A tryptophan on a helix was the most distinctive residue of this site on the target, a TPM domain-containing protein from Pseudomonadota. The site also included a strand near the C-terminus, flanked by lysines. All structures and binding effects described here were computed, and only experiments could confirm them.

Target sequence: MVNIKRWFRHAFMPPWRWRILFPQTVLGGIEKAVKHSEYQHGGELRFAVENALALGQVWQGISARQRAIEVFSNLRVWDTEQNSGVLIYVLLADREVHIVADRGIAKCVAQAEWDVVAEAMQKEYRRGDFLHGSLQGIERITVLLATYFPPGADNPNELSNKPVIVK

Starting nanobody: EVQLVESGGGLVQAGGSLRLSCAASGRTSGIKYIGWFRQAPGKERTFVARIRWSDGSTYYADSVKGRFTISRDNAKNTVYLQMNSLKPEDTAIYYCAALVDPSSEFEEVYWGQGTQVTVSS

Backbone model:
Amino acid sequence: MVNIKRWFRHAFMPPWRWRILFPQTVLGGIEKAVKHSEYQHGGELRFAVENALALGQVWQGISARQRAIEVFSNLRVWDTEQNSGVLIYVLLADREVHIVADRGIAKCVAQAEWDVVAEAMQKEYRRGDFLHGSLQGIERITVLLATYFPPGADNPNELSNKPVIVK
Amino acid sequence: EVQLVESGGGLVQAGGSLRLSCAASGRTSGIKYIGWFRQAPGKERTFVARIRWSDGSTYYADSVKGRFTISRDNAKNTVYLQMNSLKPEDTAIYYCAALVDPSSEFEEVYWGQGTQVTVSS
């Protein structure tokens, strides 16, 4: 069943809202933090921001969590040498953060641990602290990844660390 | 902004072939990859194939490997998906997507509107 309030949030989300909340200085900070994180674990971490869902997806009842899983799957195929990874996904219209991991990582770290980090990030975002919230989230995820997936001797630097804006 | 327009979808019998096209326009400098995804009724959108812009290297989902071929025409900023030996399971809306690197701080993903492919048995 369609949630009417949610439908209006997505329908009226200004298409440029992500630029205001995640300006280039914030995105640059996230990129650097993800890059730094990469040296501390053997996995891969990506950060994605989506303004709003397509209205057909809202009509279908696609949750922000379901969308995060879809975006994660879609992003992993661009780079064929991608290791097991984690995605931080932000859906601005729903004001939700979701952290999803592939199966290898999910065996070691329960979803509840990611959800605690996501909730903390959402709290910072509600205060308007997008850079701070993002950096703290990345740091906490890095600790979780490093605990179970230490870096290899030749951890590559060529993988993209840039946040992705889903259009 | 980048605009992606798919074409070439339609109805075909099992065992047949179709060729999809994806034309990229707008600010196409900085394209890193163009690829194809598909969404069957009631299912999630899944990866089909992609081509890297810098060197033309290709990558395919296991379910289409050997049957589908992705290629490009650099002069036209157009990517093609040749689909052979089609099966009813290939029935889906096919979406073109582009990963674009417009700056040092972030990447963007753009999607086309999709084109319907229906494979009848």

Numbering ran sequentially along each chain, without an antibody scheme. The binder's Tyr33, Phe37, Arg50, Ala97 and Leu99 gathered around target Trp78, while CDR3 residues 107 and 109 paired backbone to backbone with the target's terminal strand. Each variant was built from and compared with the reference, the best design so far, initially the starting nanobody.

Y33F/I34P, in CDR1, reduced predicted binding. Phe33 still lay against target Trp78 but lacked the hydroxyl to bond with its backbone, and binder Arg50 lost its own bond there. Ile34 had only grazed Trp78, and Pro34 made no lasting contact. Either the missing hydroxyl or proline's backbone constraint could have been responsible.

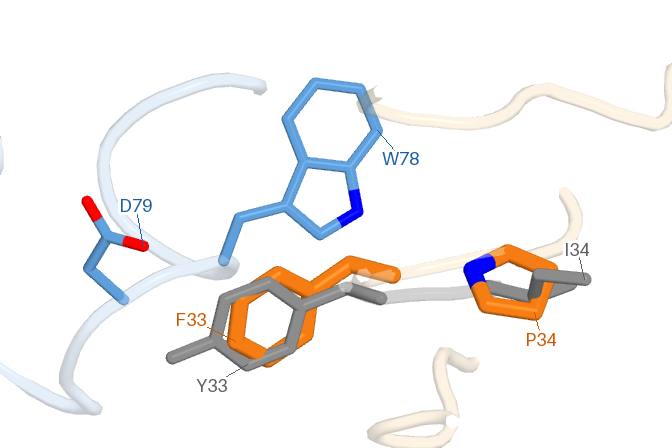
Y33F/I34P near target Trp78 and Asp79, with old side chains gray, new ones orange and target residues blue. The close-ups each come from a single predicted structure, whose polar contacts are dashed; a bond that most other predictions lack is treated as absent in the text.

R50E/Y59F, in CDR2, came out far behind in the prediction. Arg50 had touched target Trp78 and hydrogen-bonded to its backbone, while Tyr59 had rested on target Thr80. The variant could not be placed reliably, and the effects of charge reversal and hydroxyl loss could not be separated.

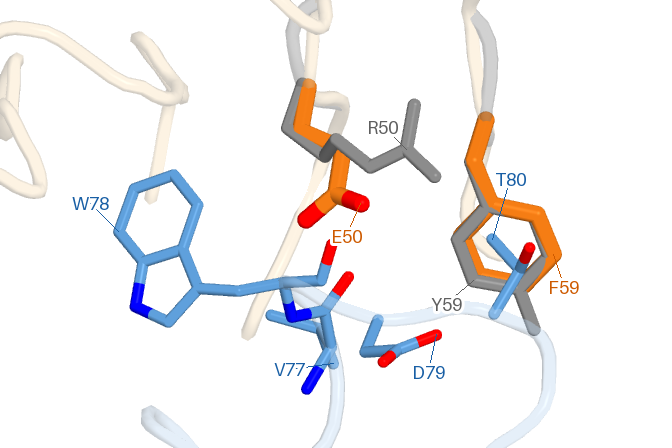
R50E/Y59F overlaid on the reference pose, beside target Trp78 and Thr80.

With A98D, predicted binding fell sharply, and no dependable complex emerged. Ala98, at the base of CDR3, had only brushed target Trp78, so the larger, charged aspartate may have disturbed the loop itself.

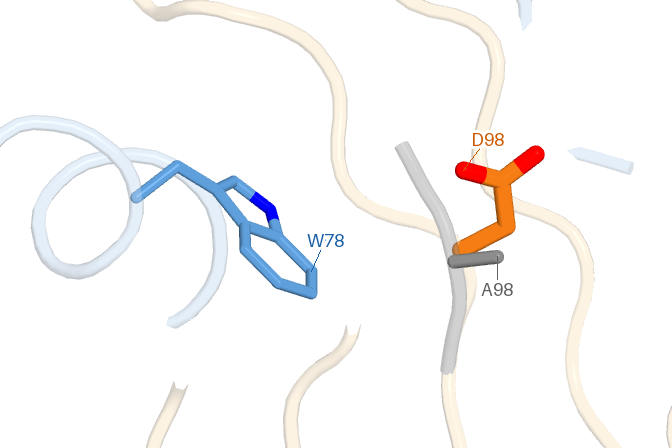
A98D overlaid on the reference pose, near target Trp78.

E105D left predicted binding essentially unchanged and was not kept. The shorter CDR3 acid still touched target Leu27 and Gly28, though it now sat near the like-charged target Glu31. A backbone hydrogen bond to target Lys162 passed from binder Ser103 to Ser104.

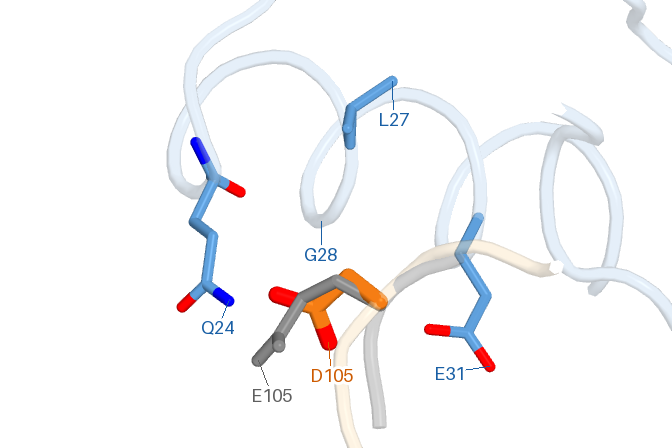
E105D beside target Leu27, Gly28 and Glu31.

R50S greatly reduced predicted binding and left the binding mode uncertain. Serine was probably too short to reproduce arginine's packing and hydrogen bond at target Trp78. Losing arginine was therefore costly even without a charge reversal.

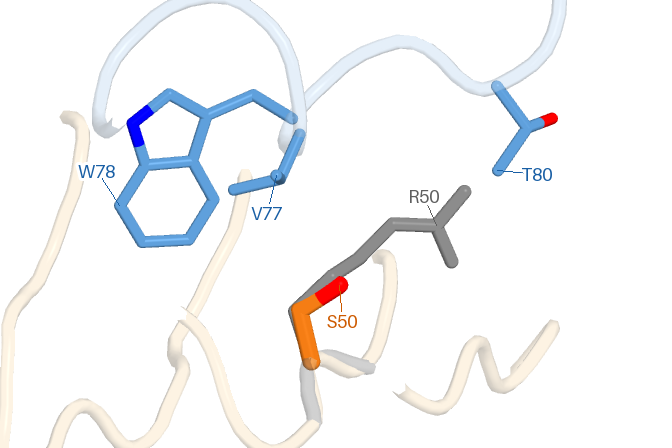
R50S overlaid on the reference pose, near target Val77, Trp78 and Thr80.

V109L improved predicted binding and became the reference. Valine had contributed only backbone hydrogen bonds, to target Ile165 and Lys167. Leucine kept them and reached target Trp78 and Val166, suggesting that its extra carbon filled hydrophobic space between helix and strand. Binder Tyr33 also gained a hydrogen bond to target Asp79.

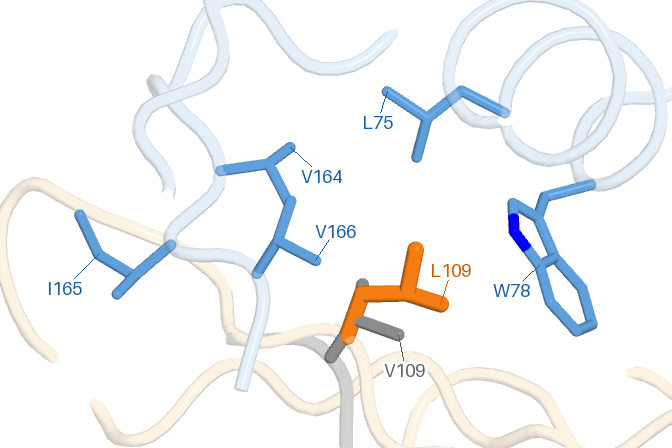
V109L among target Leu75, Trp78 and Val166.

After E107L, predicted binding was about the same, and Glu107 stayed. Leucine gave up a salt bridge to target Arg46 and a hydrogen bond to target Ser160, but added packing against target Leu159 and Val164. The backbone pairing survived, and the nonpolar gains apparently offset the polar losses.

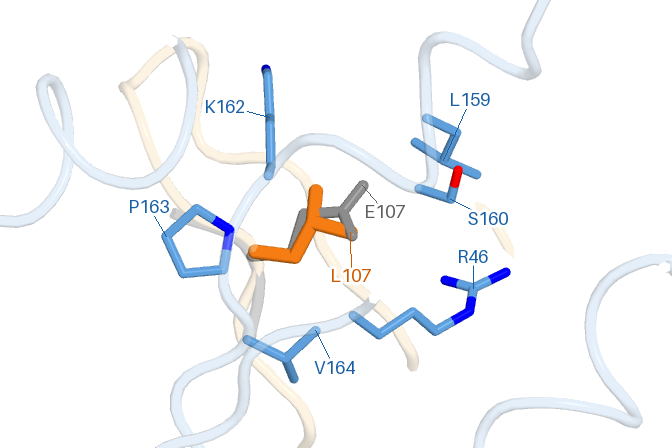
E107L near target Arg46, Leu159, Ser160 and Val164.

A97T came out ahead in the prediction and joined V109L in the reference. At the start of CDR3, threonine retained alanine's contact with target Trp78 and added a hydrogen bond to target Asn74. That bond plausibly outweighed binder Phe37's lost contact with Trp78.

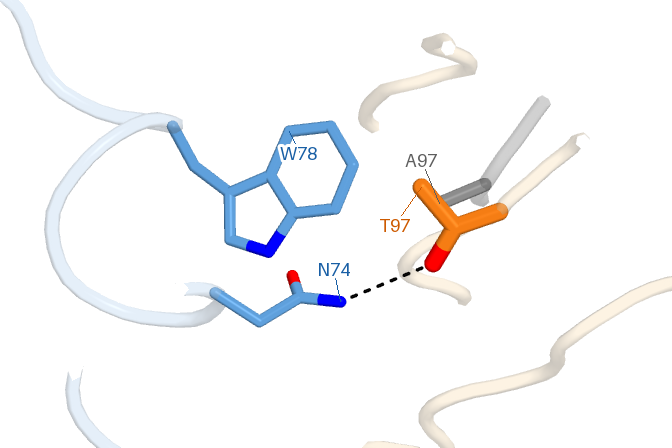
A97T beside target Asn74 and Trp78.

L109F strongly reduced predicted binding. Phenylalanine touched target Asn74, Trp78 and Val166, as leucine did in this reference, and kept the backbone bonds. Only binder Phe37's contact with target Val77 disappeared. The contacts explained little, although the rigid ring may have fitted the space poorly.

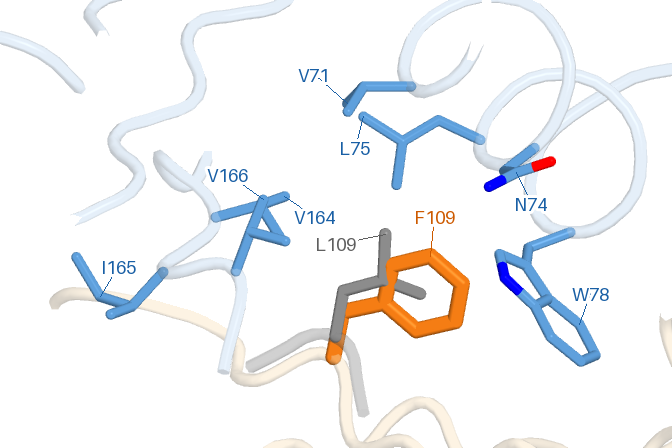
L109F among target Asn74, Trp78 and Val166.

Y110N fell far behind in the prediction, with no trustworthy placement on the target. Tyr110, at the end of CDR3, had lain against target Lys167. A small amide probably could not replace a ring resting along lysine's hydrocarbon stem.

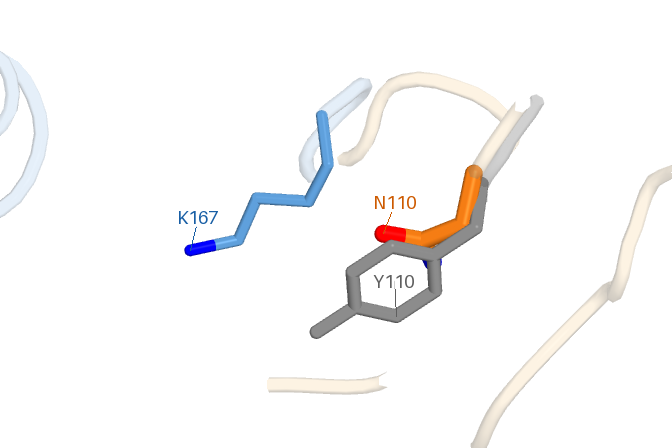
Y110N overlaid on the reference pose, beside target Lys167.

Y59W/F106Y improved predicted binding, and both mutations were carried forward. Tyr59 had by then only skimmed target Val77, and Trp59 found no stable partner. Tyr106 kept phenylalanine's contacts with target Trp18, Leu27, Pro163 and Ile165. Elsewhere, binder Trp111 reached target Arg67, while binder Phe37 and Thr97 lost target Val77 and Trp78, respectively. These shifts gave no clear explanation, and neither mutation could be credited alone.

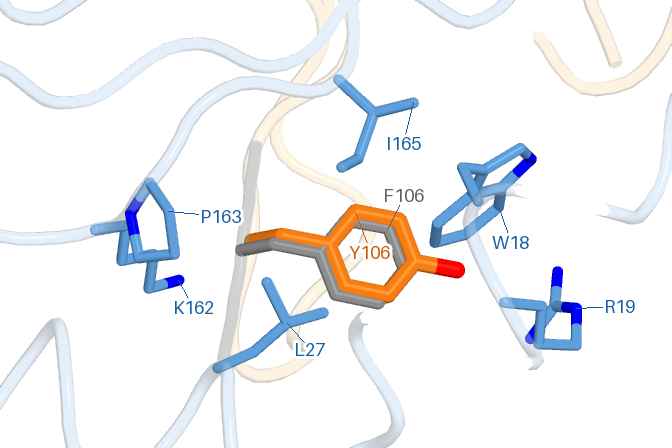
F106Y among target Trp18, Leu27, Pro163 and Ile165.

With Y110I, predicted binding was much reduced. Isoleucine lost the contact with target Lys167, and the hydrogen bond from binder Thr97 to target Asn74 also vanished. Together with Y110N, this suggested that the position needed tyrosine's reach or flat ring, beyond hydrophobicity alone.

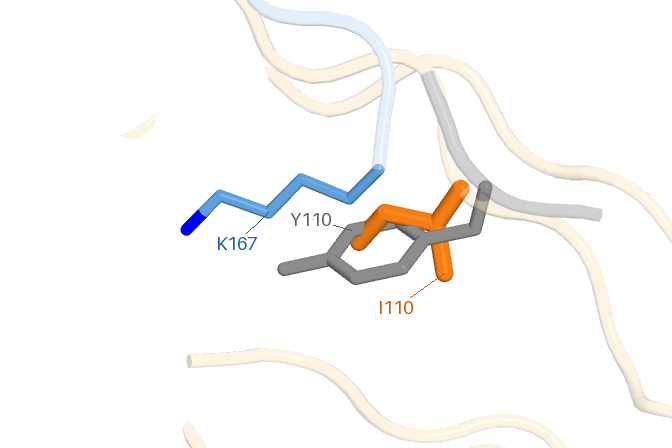
Y110I next to target Lys167.

L109T came out far behind the reference in the prediction. The backbone pairing held, but the shorter, polar side chain no longer touched target Asn74 or Val166. Leucine thus seemed to offer a fit that valine and threonine were too small to match and phenylalanine too bulky.

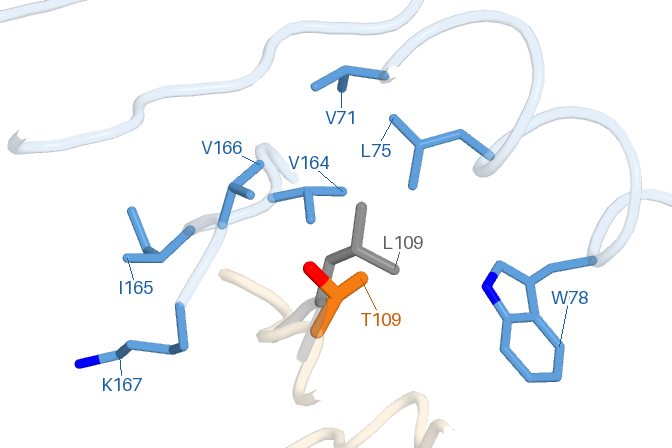
L109T near target Leu75, Trp78 and Val166.

D101R/E108I cut predicted binding steeply. These CDR3 acids had formed salt bridges with target Lys162 and Lys167, respectively. Arg101 now put a positive charge beside the first lysine, while Ile108 touched the second and target Ile165 without pairing any charge. Lost charge complementarity was the likely cause, though each mutation's share was unknown.

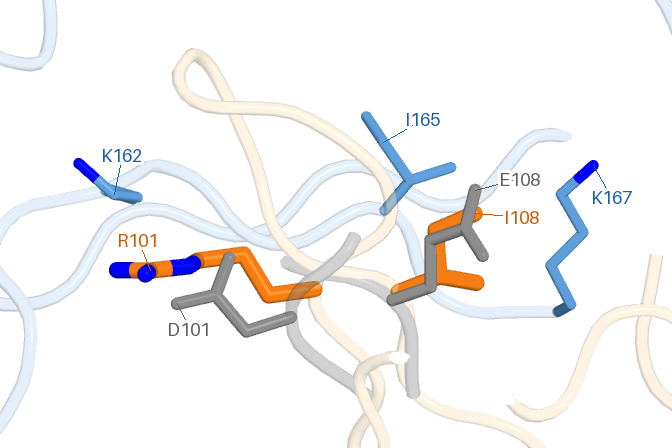
D101R/E108I beside target Lys162, Ile165 and Lys167.

Y33K reduced predicted binding. In this reference Tyr33 no longer had a persistent target contact, whereas lysine touched target Trp78 and formed a salt bridge with target Asp79. Binder Trp111 lost its contact with target Arg67. The cost of stripping water from lysine may have exceeded the gain, but the contacts did not settle this.

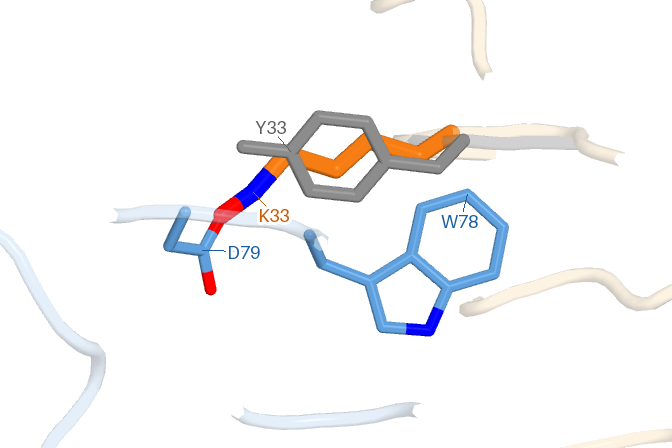
Y33K near target Trp78 and Asp79.

For L99I, the predicted reduction in binding was large. Leu99 in CDR3 had rested against target Leu75, but its isomer made only glancing contact with that residue and target Asn74. Branching closer to the backbone presumably spoiled a close fit.

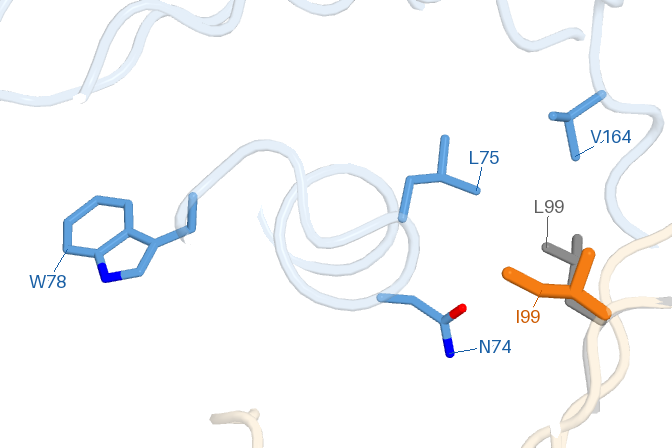
L99I beside target Asn74, Leu75 and Trp78.

Y33P/Y106W landed far behind in the prediction. Position 33 held no lasting contact before or after, and Trp106 kept tyrosine's partners while adding target Gln24. Despite some new framework contacts, binder Asp101's packing and Ser104's hydrogen bond to target Lys162 were lost, as was binder Glu108's salt bridge to target Lys167. The larger ring may have displaced CDR3, or proline may have distorted CDR1.

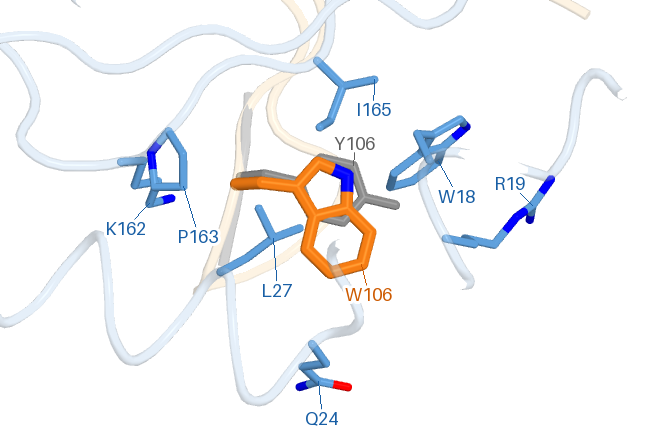
Y106W among target Trp18, Gln24, Leu27 and Pro163.

The best design overall carried Y59W/A97T/F106Y/V109L. It came out far ahead of the starting nanobody in the prediction, with a confidently modelled interface.

Final sequence: EVQLVESGGGLVQAGGSLRLSCAASGRTSGIKYIGWFRQAPGKERTFVARIRWSDGSTWYADSVKGRFTISRDNAKNTVYLQMNSLKPEDTAIYYCTALVDPSSEYEELYWGQGTQVTVSS

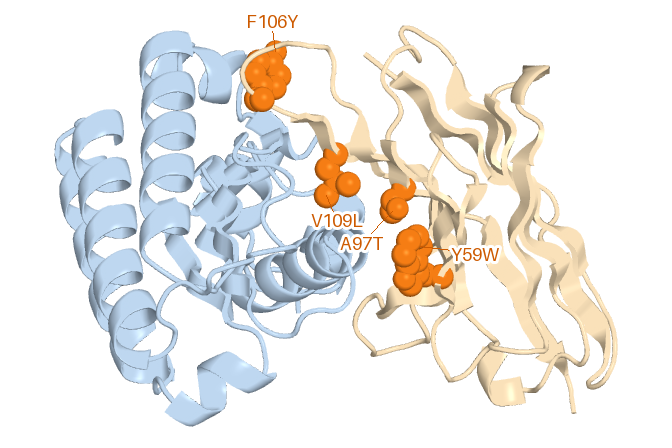
The final complex, with the target pale blue, the binder pale orange and side chains differing from the start as orange spheres.

The predictions favored a binder whose CDR3 backbone, at positions 107 and 109, paired with target Pro163, Ile165 and Lys167. Around that pairing, they favored acids at binder positions 101 and 108 facing the two target lysines, and Tyr110 lying against target Lys167. Toward the target helix, they preferred leucines at binder positions 99 and 109, Thr97 bonding to target Asn74, and Arg50 against target Trp78. An aromatic ring at binder position 106 covered the patch around target Trp18 and Leu27, with tyrosine tested only alongside Trp59. Binder positions 105 and 107 tolerated aspartate and leucine, respectively.

The changes to avoid in the binder, according to the predictions, were replacing Arg50 or Tyr110, altering the size or branching of either leucine, removing both lysine-facing acids, and introducing Asp98 or Lys33. Prolines in CDR1 were also suspect, although neither was tested alone.